Shaping a nanobody against a Streptomyces SCO0607 family lipoprotein

An arginine on one of the target's helices marks this binding site, offering a long aliphatic stem for packing and a positive charge at its tip. Around it lie aspartates, small hydrophobic patches and an exposed strand edge. The target is an SCO0607 family lipoprotein from an unclassified Streptomyces, possibly a single domain of it, and the binder is a nanobody. All structures and binding outcomes described here are computed, not measured.

The target sequence is: MKDAICRGGEYPVMTVGGTGSACVSDGKPPPEGFTRYPDGKVPEHVDDSWDVYWRTHTLDDKGTIIDAPAPR

The starting nanobody is: QVQLVESGGGSVQAGGSLRLSCAASGYTSSTYLMAWFRQAPGKGDERVAVIAISTGITNYADSVKGRFTISQDNAKNTVYLQMNSLKPEDTALYYCASWRTSFFRDPSYNWGQGTQVTVSS

Computed backbone of the complex, before any changes:
């Protein structure tokens, strides 16, 4: 069984420069430090291929895909 | 409290293989990620491989694709890194890290002390 990333009425966002994520109410912009996932690379369910991908990759402030920072 | 213990490091000649283990304890569910990182002398940490425990989905750094394989044995709460066709540039301290799958900012990580891998030419 796979849980949806966000519940109805919300959309997923990712941290710029990090591996965090959040759900944002429809009609509101991403919070400071977050952005929408690039088209075609949006996670839909917890631990799906794109969800796992974005744990190892992030976006820089220009929107370029880069390696995610290490934990320590 | 989550604890991670690595083992399986050692010295090997180029072209050789090693298998690292990361045993985890203290988890109450299967909704977490495990990753291998490495730190070479004079370099920052590099994410090597990730596995989502609940789904088995994996991801690899480009530098190791086709040579390294991450896998799991959920009965033992252990994750492995099979390293084949080793090169001197793979020499590093390898450590595992874990965190829960999360929809919040940065997840809290747990990490082990690491196991040394040395590849000589």
């Amino acid at each position: 069984m796979k849980d949806a990333i966000c519940r109805g009425g919300e959309y997923p966002v990712m941290t710029v420069g990090g591996t965090g994520s959040a759900c944002v109410s429809d009609g509101k912009p991403p919070p400071e430090g977050f952005t929408r996932y690039p088209d075609g690379k949006v996670p839909e369910h917890v631990d799906d291929s794109w969800d796992v991908y974005w744990r190892t990759h992030t976006l820089d402030d220009k929107g370029t895909i880069i390696d995610a920072p290490a934990p320590r | 409290q989550v604890q991670l213990v690595e083992s399986g490091g050692g010295s090997v000649q180029a072209g050789g293989s090693l298998r690292l283990s990361c045993a985890a304890s203290g988890y109450t569910s299967s909704t977490y990620l495990m990753a291998w990182f490495r730190q070479a002398p004079g370099k920052g940490d590099e994410r090597v491989a990730v596995i989502a425990i609940s789904t088995g989905i994996t991801n690899y750094a480009d530098s190791v694709k086709g040579r390294f394989t991450i896998s799991q044995d959920n009965a033992k709460n252990t994750v492995y890194l099979q390293m084949n066709s080793l090169k001197p540039e793979d020499t590093a301290l390898y450590y595992c890290a874990s965190w829960r799958t999360s929809f919040f900012r940065d997840p809290s990580y747990n990490w082990g002390q690491g196991t040394q891998v040395t590849v000589s030419s």

Residues are numbered sequentially along each chain, without an antibody numbering scheme. That arginine is target Arg55, against which binder Leu33 rests. The binder's CDR2 faces target Asp47 to Thr56, its CDR3 meets the strand at Ser21 and Ala22, and its framework holds the tail from Ala70 to Arg72. Each trial edits the current lead, initially the starting nanobody.

Consider P107G in CDR3, which is predicted to worsen binding. Binder Pro107 makes no lasting contact with the target, yet the glycine variant cannot be docked with confidence. Proline restricts the backbone while glycine frees it, so the loop may depend on that stiffness. The edit is dropped.

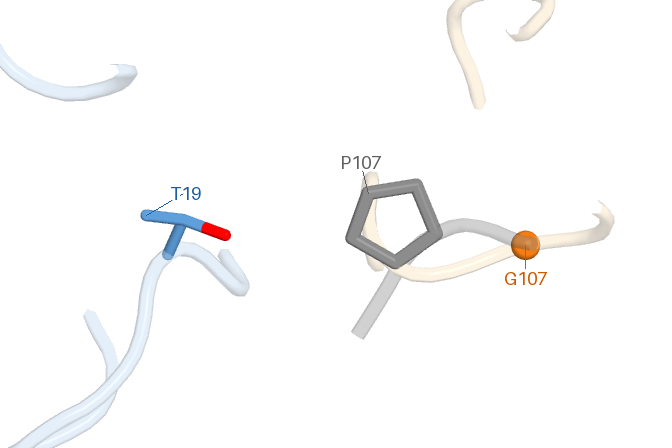
P107G is shown near target Thr19, with the old side chain in gray, the new one in orange and target residues in blue. Dashes in these pictures mark polar contacts in a single prediction; some don't hold up in repeat predictions, and the text doesn't count them.

The sequence containing Y109A is predicted to bind more loosely and is set aside. Binder Tyr109, in CDR3, lies against target Pro71, a familiar pairing of aromatic and proline rings. Alanine probably cannot fill that space, although the variant yields no reliable pose to inspect.

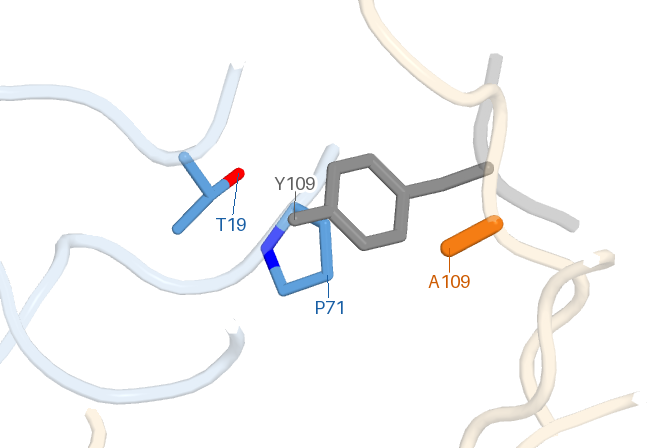
Y109A is shown with target Thr19 and Pro71.

When V50I is introduced in CDR2, the modelled complex is weaker, so valine stays. Binder Val50 sits against target Thr56, whereas the isoleucine variant has no dependable placement. Isoleucine adds only one carbon, which suggests little spare room beside the helix.

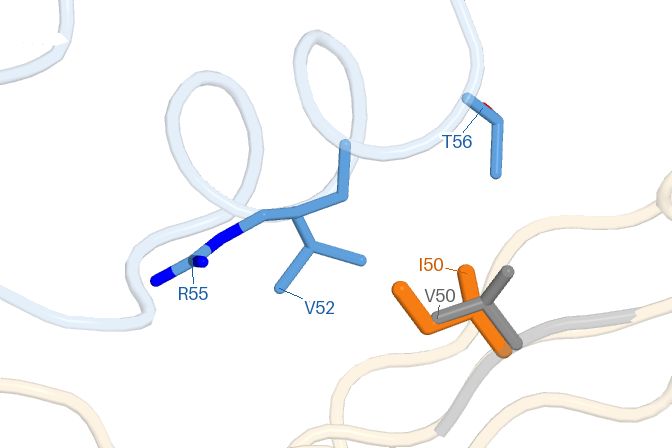
V50I is shown with target Val52, Arg55 and Thr56.

For D106H/Y109H in CDR3, the prediction is weakened binding, and the pair is dropped. Binder Asp106 grazes target Thr19 and Gly20, while Tyr109 covers Pro71. One edit removes a negative charge and the other substitutes a smaller, more polar ring. The resulting pose is uncertain, and neither edit can be singled out.

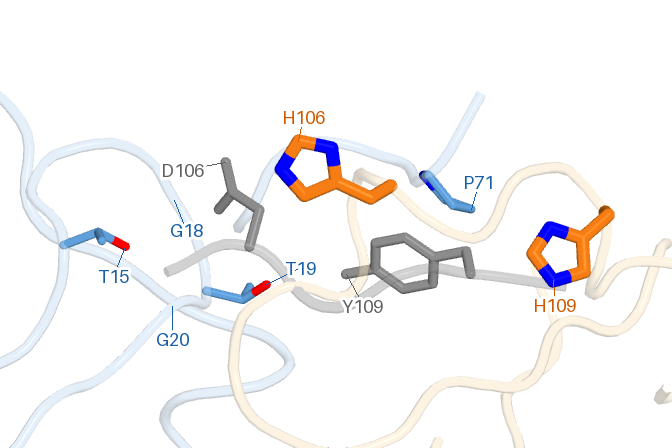
D106H/Y109H is laid onto the earlier design's pose, with target Thr19, Gly20 and Pro71 among the residues drawn.

Consider V50Q/N59V in CDR2, which is expected to worsen binding. Both original residues engage target Thr56, binder Val50 by packing and Asn59 by a hydrogen bond. The edits make the nonpolar partner polar and remove the other's hydrogen-bonding group. Either could matter, but no convincing pose emerges, and neither is kept.

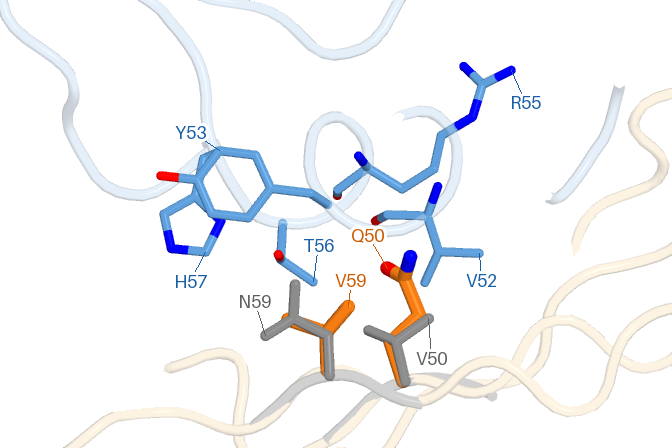
V50Q/N59V is laid onto the earlier design's pose beside target Val52, Tyr53, Arg55, Thr56 and His57.

The sequence containing T101K is predicted to bind far more tightly and becomes the current lead. Binder Thr101, in CDR3, touches target Val46 and Asp47 and hydrogen-bonds to the latter. Lysine gives up that bond but reaches a salt bridge with target Asp51, laying its stem along Ile5, Val46, Asp51 and Arg55. This combination of reach and complementary charge plausibly explains the gain.

Other contacts shift too. Binder Arg47 gains a salt bridge to target Asp67 and trades a backbone hydrogen bond at Pro69 for one at Thr56. The backbone of binder Trp99 bonds to target Arg55, while binder Phe103 leaves target Val46.

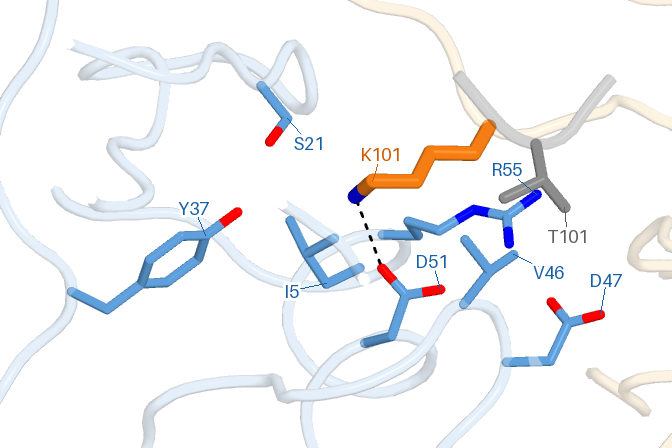
T101K is shown with target Ile5, Val46, Asp47, Asp51 and Arg55 among the residues drawn.

When S102K/R105P is introduced in CDR3, the computed complex is weaker, and the lead stands. Binder Ser102 pairs backbone to backbone with target Ser21; lysine retains a hydrogen bond to that residue but not the same pairing. Position 105 touches the target only lightly as either arginine or proline. Binder Asp106 loses its bond to the target Thr19 backbone, and packing on Ala22 passes from binder Phe104 to Phe103. The loop seems to be displaced, though by which edit is unclear.

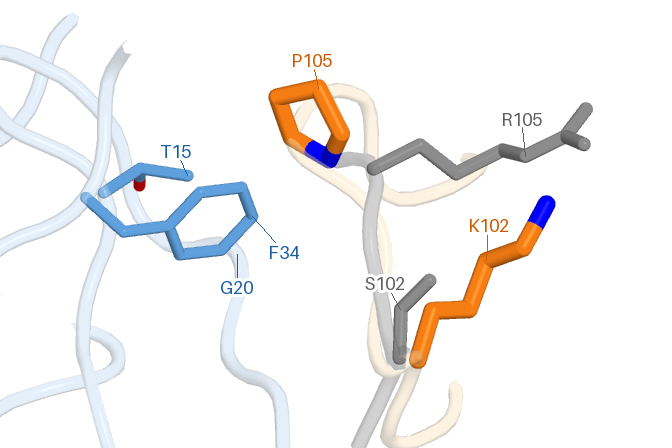
S102K/R105P is shown with target Thr15, Gly20 and Phe34.

For L33M in CDR1, the prediction is weakened binding, so leucine remains. Methionine still rests on target Arg55, but binder Arg47 loses its links to Thr56 and Asp67, and binder Asn59 its bond to Thr56. Binder Lys101 also comes close to the like charge of target Arg55. The longer side chain may be nudging its neighbours out of position.

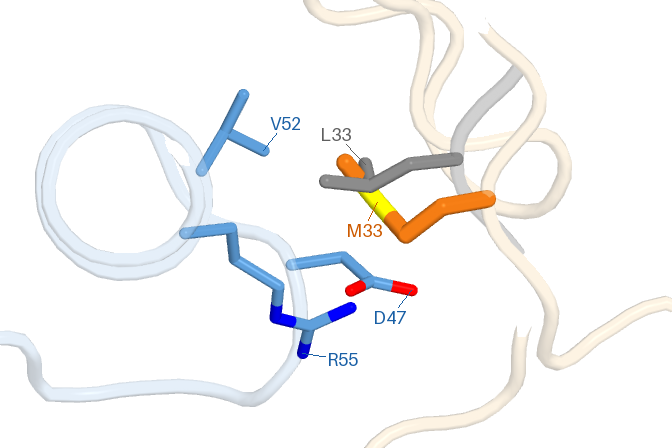
L33M is shown with target Asp47, Val52 and Arg55.

Consider L33D, which is predicted to worsen binding greatly and is discarded. Aspartate might seem a natural partner for target Arg55, yet the leucine's packing gives way to no trustworthy pose at all. The position probably needs a nonpolar surface, and a carboxylate would be costly to bury, particularly near target Asp47.

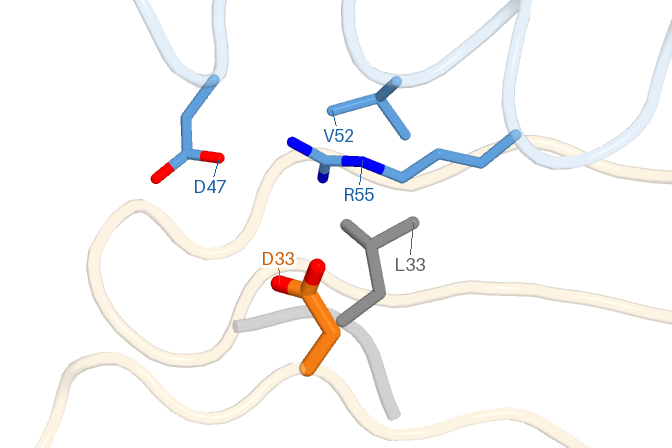
L33D is shown with target Asp47, Val52 and Arg55.

The sequence containing I57V/F103M is predicted to bind more tightly and becomes the current lead. In CDR2, valine keeps the isoleucine's contacts with target Asp48, Ser49 and Val52. In CDR3, flexible methionine settles onto target Ser21 and Ala22, which phenylalanine only brushes. Binder Tyr109 and Trp111 gain packing on target Ala70, while binder Phe37 leaves Pro71 and Lys101 leaves Val46. A closer fit to the strand is plausible, but the credit belongs to the pair.

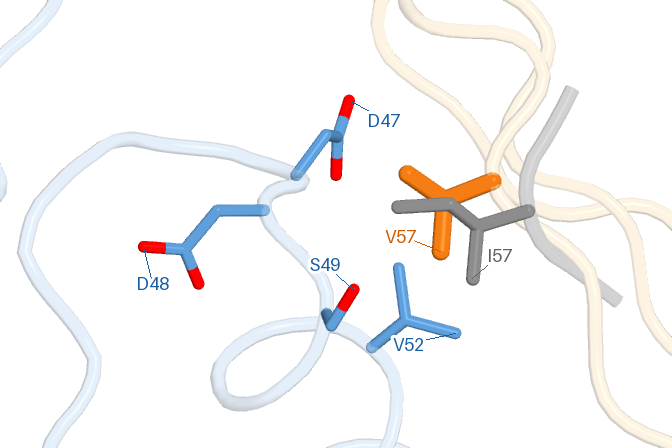
I57V is shown with target Asp47, Asp48, Ser49 and Val52.

When L33V is introduced, the modelled complex is tighter, and this variant takes over as the current lead. Valine, like leucine, packs against target Arg55. Binder Phe37 regains target Pro71, and binder Asp45 replaces Tyr109 and Trp111 against Ala70. Binder Arg47 loses its bond to the Thr56 backbone but packs on target His57. Taken with methionine and aspartate, this suggests that a compact, nonpolar residue lets the surrounding surfaces seat best.

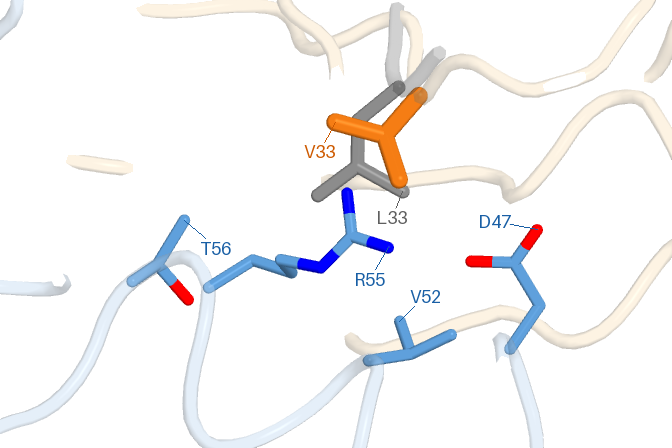
L33V is shown with target Asp47, Val52, Arg55 and Thr56.

For S30N/R100E, the prediction is greatly weakened binding, and the lead is unchanged. Position 30, in CDR1, has no persistent target contact before or after. Position 100, in CDR3, only skims target Arg55 as either arginine or glutamate. The contacts do not explain the loss, although the charge reversal could be unfavorable near an aspartate-rich site.

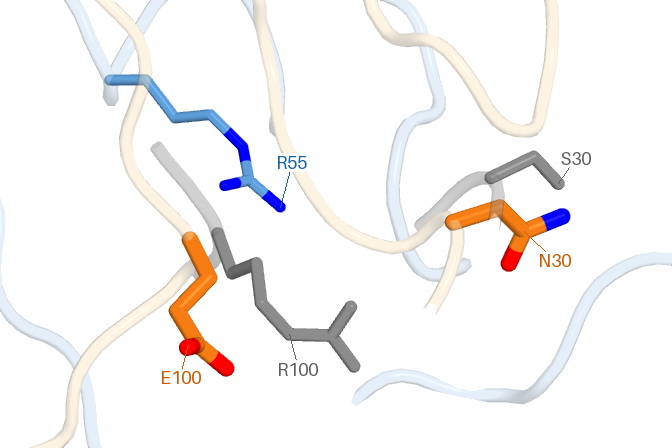
S30N/R100E is shown with target Arg55.

Consider N59T in CDR2, which is expected to worsen binding sharply. In the current lead, binder Asn59 lies lightly against target Val52, Tyr53 and His57; threonine keeps only the Val52 and Tyr53 contacts. Binder Arg47 exchanges packing on His57 for a hydrogen bond to Thr56, and Lys101 gains packing on Asp51. These modest shifts hardly account for so large a loss, though a branched side chain may fit poorly here. Asparagine stays.

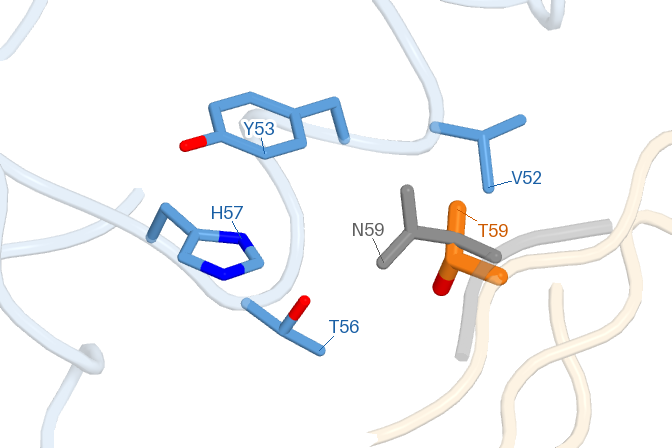
N59T is shown with target Val52, Tyr53, Thr56 and His57.

The sequence containing T55S is predicted to bind more loosely and is not kept. Serine preserves this CDR2 residue's packing on target Asp47 and its hydrogen bond to that backbone, but binder Val50 loses contact with target Val52. The threonine methyl group may help hold the loop against the helix.

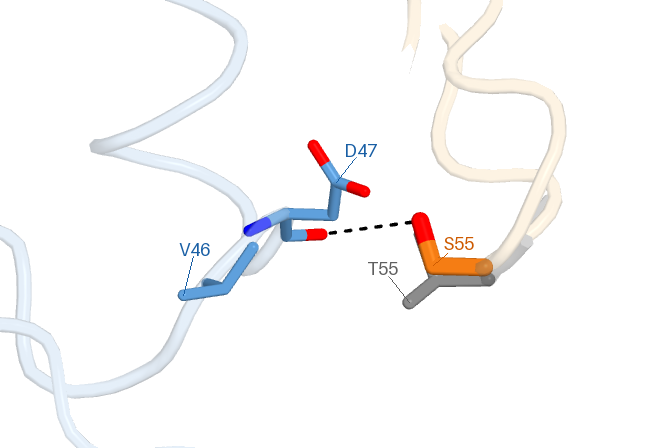
T55S is shown with target Val46 and Asp47.

When S30N is introduced alone, the computed complex is about as tight as before, and serine is retained. Neither residue makes sustained contact with the target. This points to R100E as the likely source of the large loss when the two are combined.

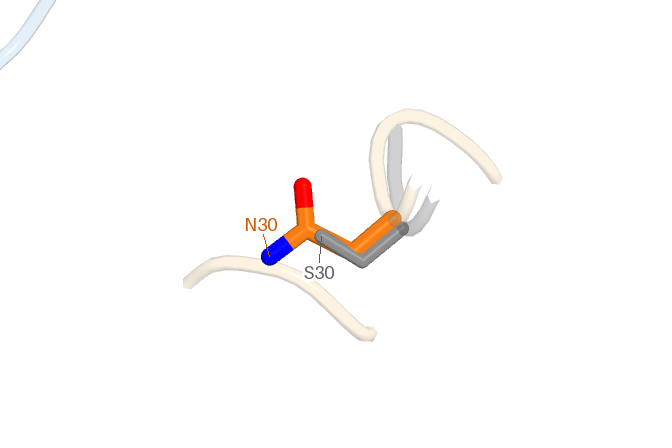
S30N is shown with no target residue close enough to be drawn.

For M103I, the prediction is essentially unchanged binding, so methionine remains. Isoleucine gives up the packing on target Ser21 and Ala22, merely grazing Ser21, while the backbone of binder Ser102 gains a hydrogen bond to that serine. The changes may offset each other, or side-chain packing here may count for little.

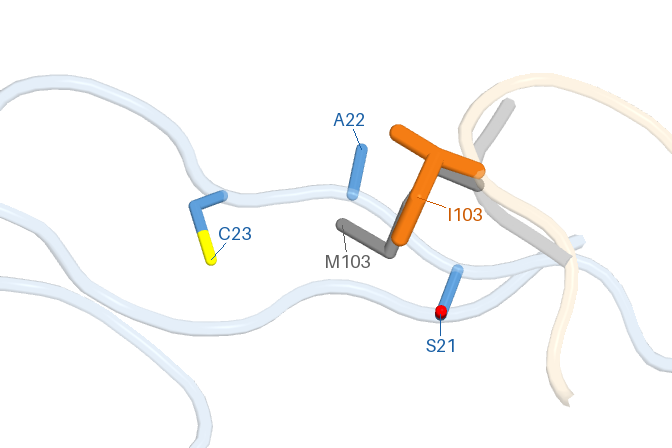
M103I is shown with target Ser21, Ala22 and Cys23.

Consider S102T in CDR3, which is predicted to leave binding much the same and is not carried forward. Threonine preserves the backbone pairing with target Ser21 and adds a further hydrogen bond from its own backbone. The position appears to work mainly through its main chain, which tolerates this small substitution.

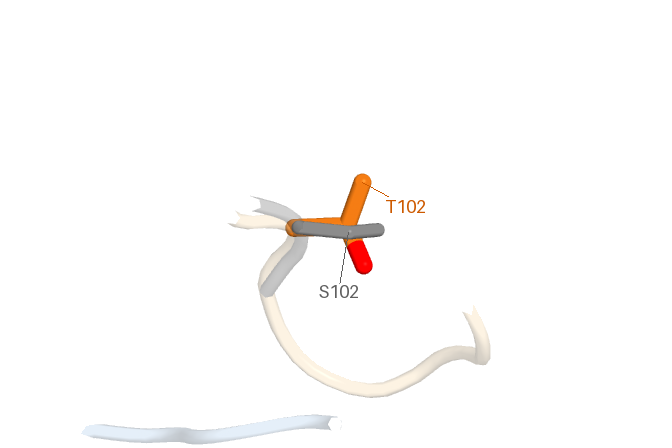
S102T is shown with no target residue close enough to be drawn.

The sequence containing N59I is predicted to bind far more loosely and is discarded. Isoleucine packs on target Val52 and Tyr53 more fully than asparagine does. However, binder Arg47 leaves His57 for the Thr56 backbone, binder Phe37 loses target Ala70, and binder Gln39 loses its hydrogen bond to Arg72. Local packing seems to come at the framework's expense. Every replacement tried here branches at the beta carbon, so shape may matter as much as polarity.

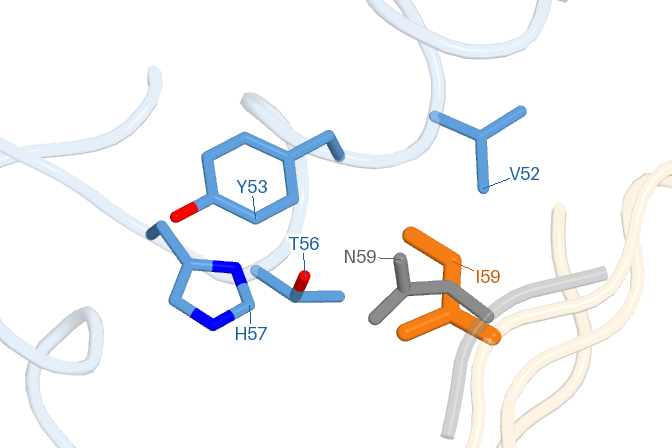
N59I is shown with target Val52, Tyr53, Thr56 and His57.

The best design overall carries L33V/I57V/T101K/F103M. It is predicted to bind far better than the starting nanobody, and its modelled interface is confident.

Its sequence is: QVQLVESGGGSVQAGGSLRLSCAASGYTSSTYVMAWFRQAPGKGDERVAVIAISTGVTNYADSVKGRFTISQDNAKNTVYLQMNSLKPEDTALYYCASWRKSMFRDPSYNWGQGTQVTVSS

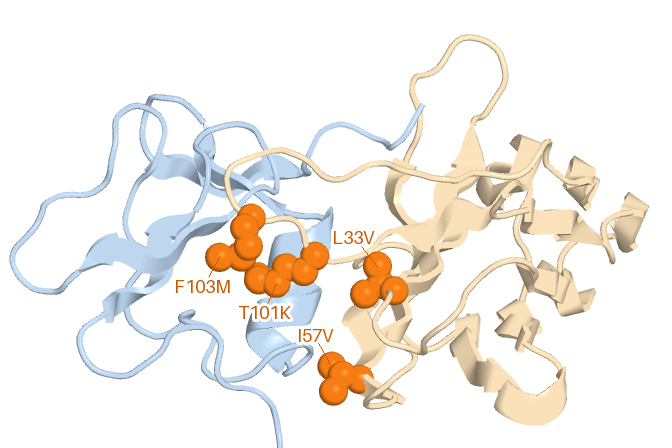
The whole final complex is shown with the target in pale blue, the binder in pale orange and side chains that differ from the start as orange spheres.

Against this target, the predictions favor a long, positive side chain at binder position 101 to reach target Asp51, and a compact, nonpolar one at 33 against target Arg55. In CDR2 they favor valine at 50, threonine at 55 and asparagine at 59, with valine at 57 supported only alongside Met103. CDR3 meets the target strand through backbone bonds at 102 and 104, accepting serine or threonine at 102 and methionine or isoleucine at 103. It fares best with Arg100, Pro107 and the ring of Tyr109 retained.

The framework contacts persist, though they are never edited: binder Phe37, Gln39, Asp45, Tyr95 and Trp111 hold the target's tail, and binder Arg47 pairs with target Asp67. The predictions disfavor a longer or acidic residue at 33, extra bulk at 50, beta-branched residues at 59, glycine at 107 and, by inference, a negative charge at 100.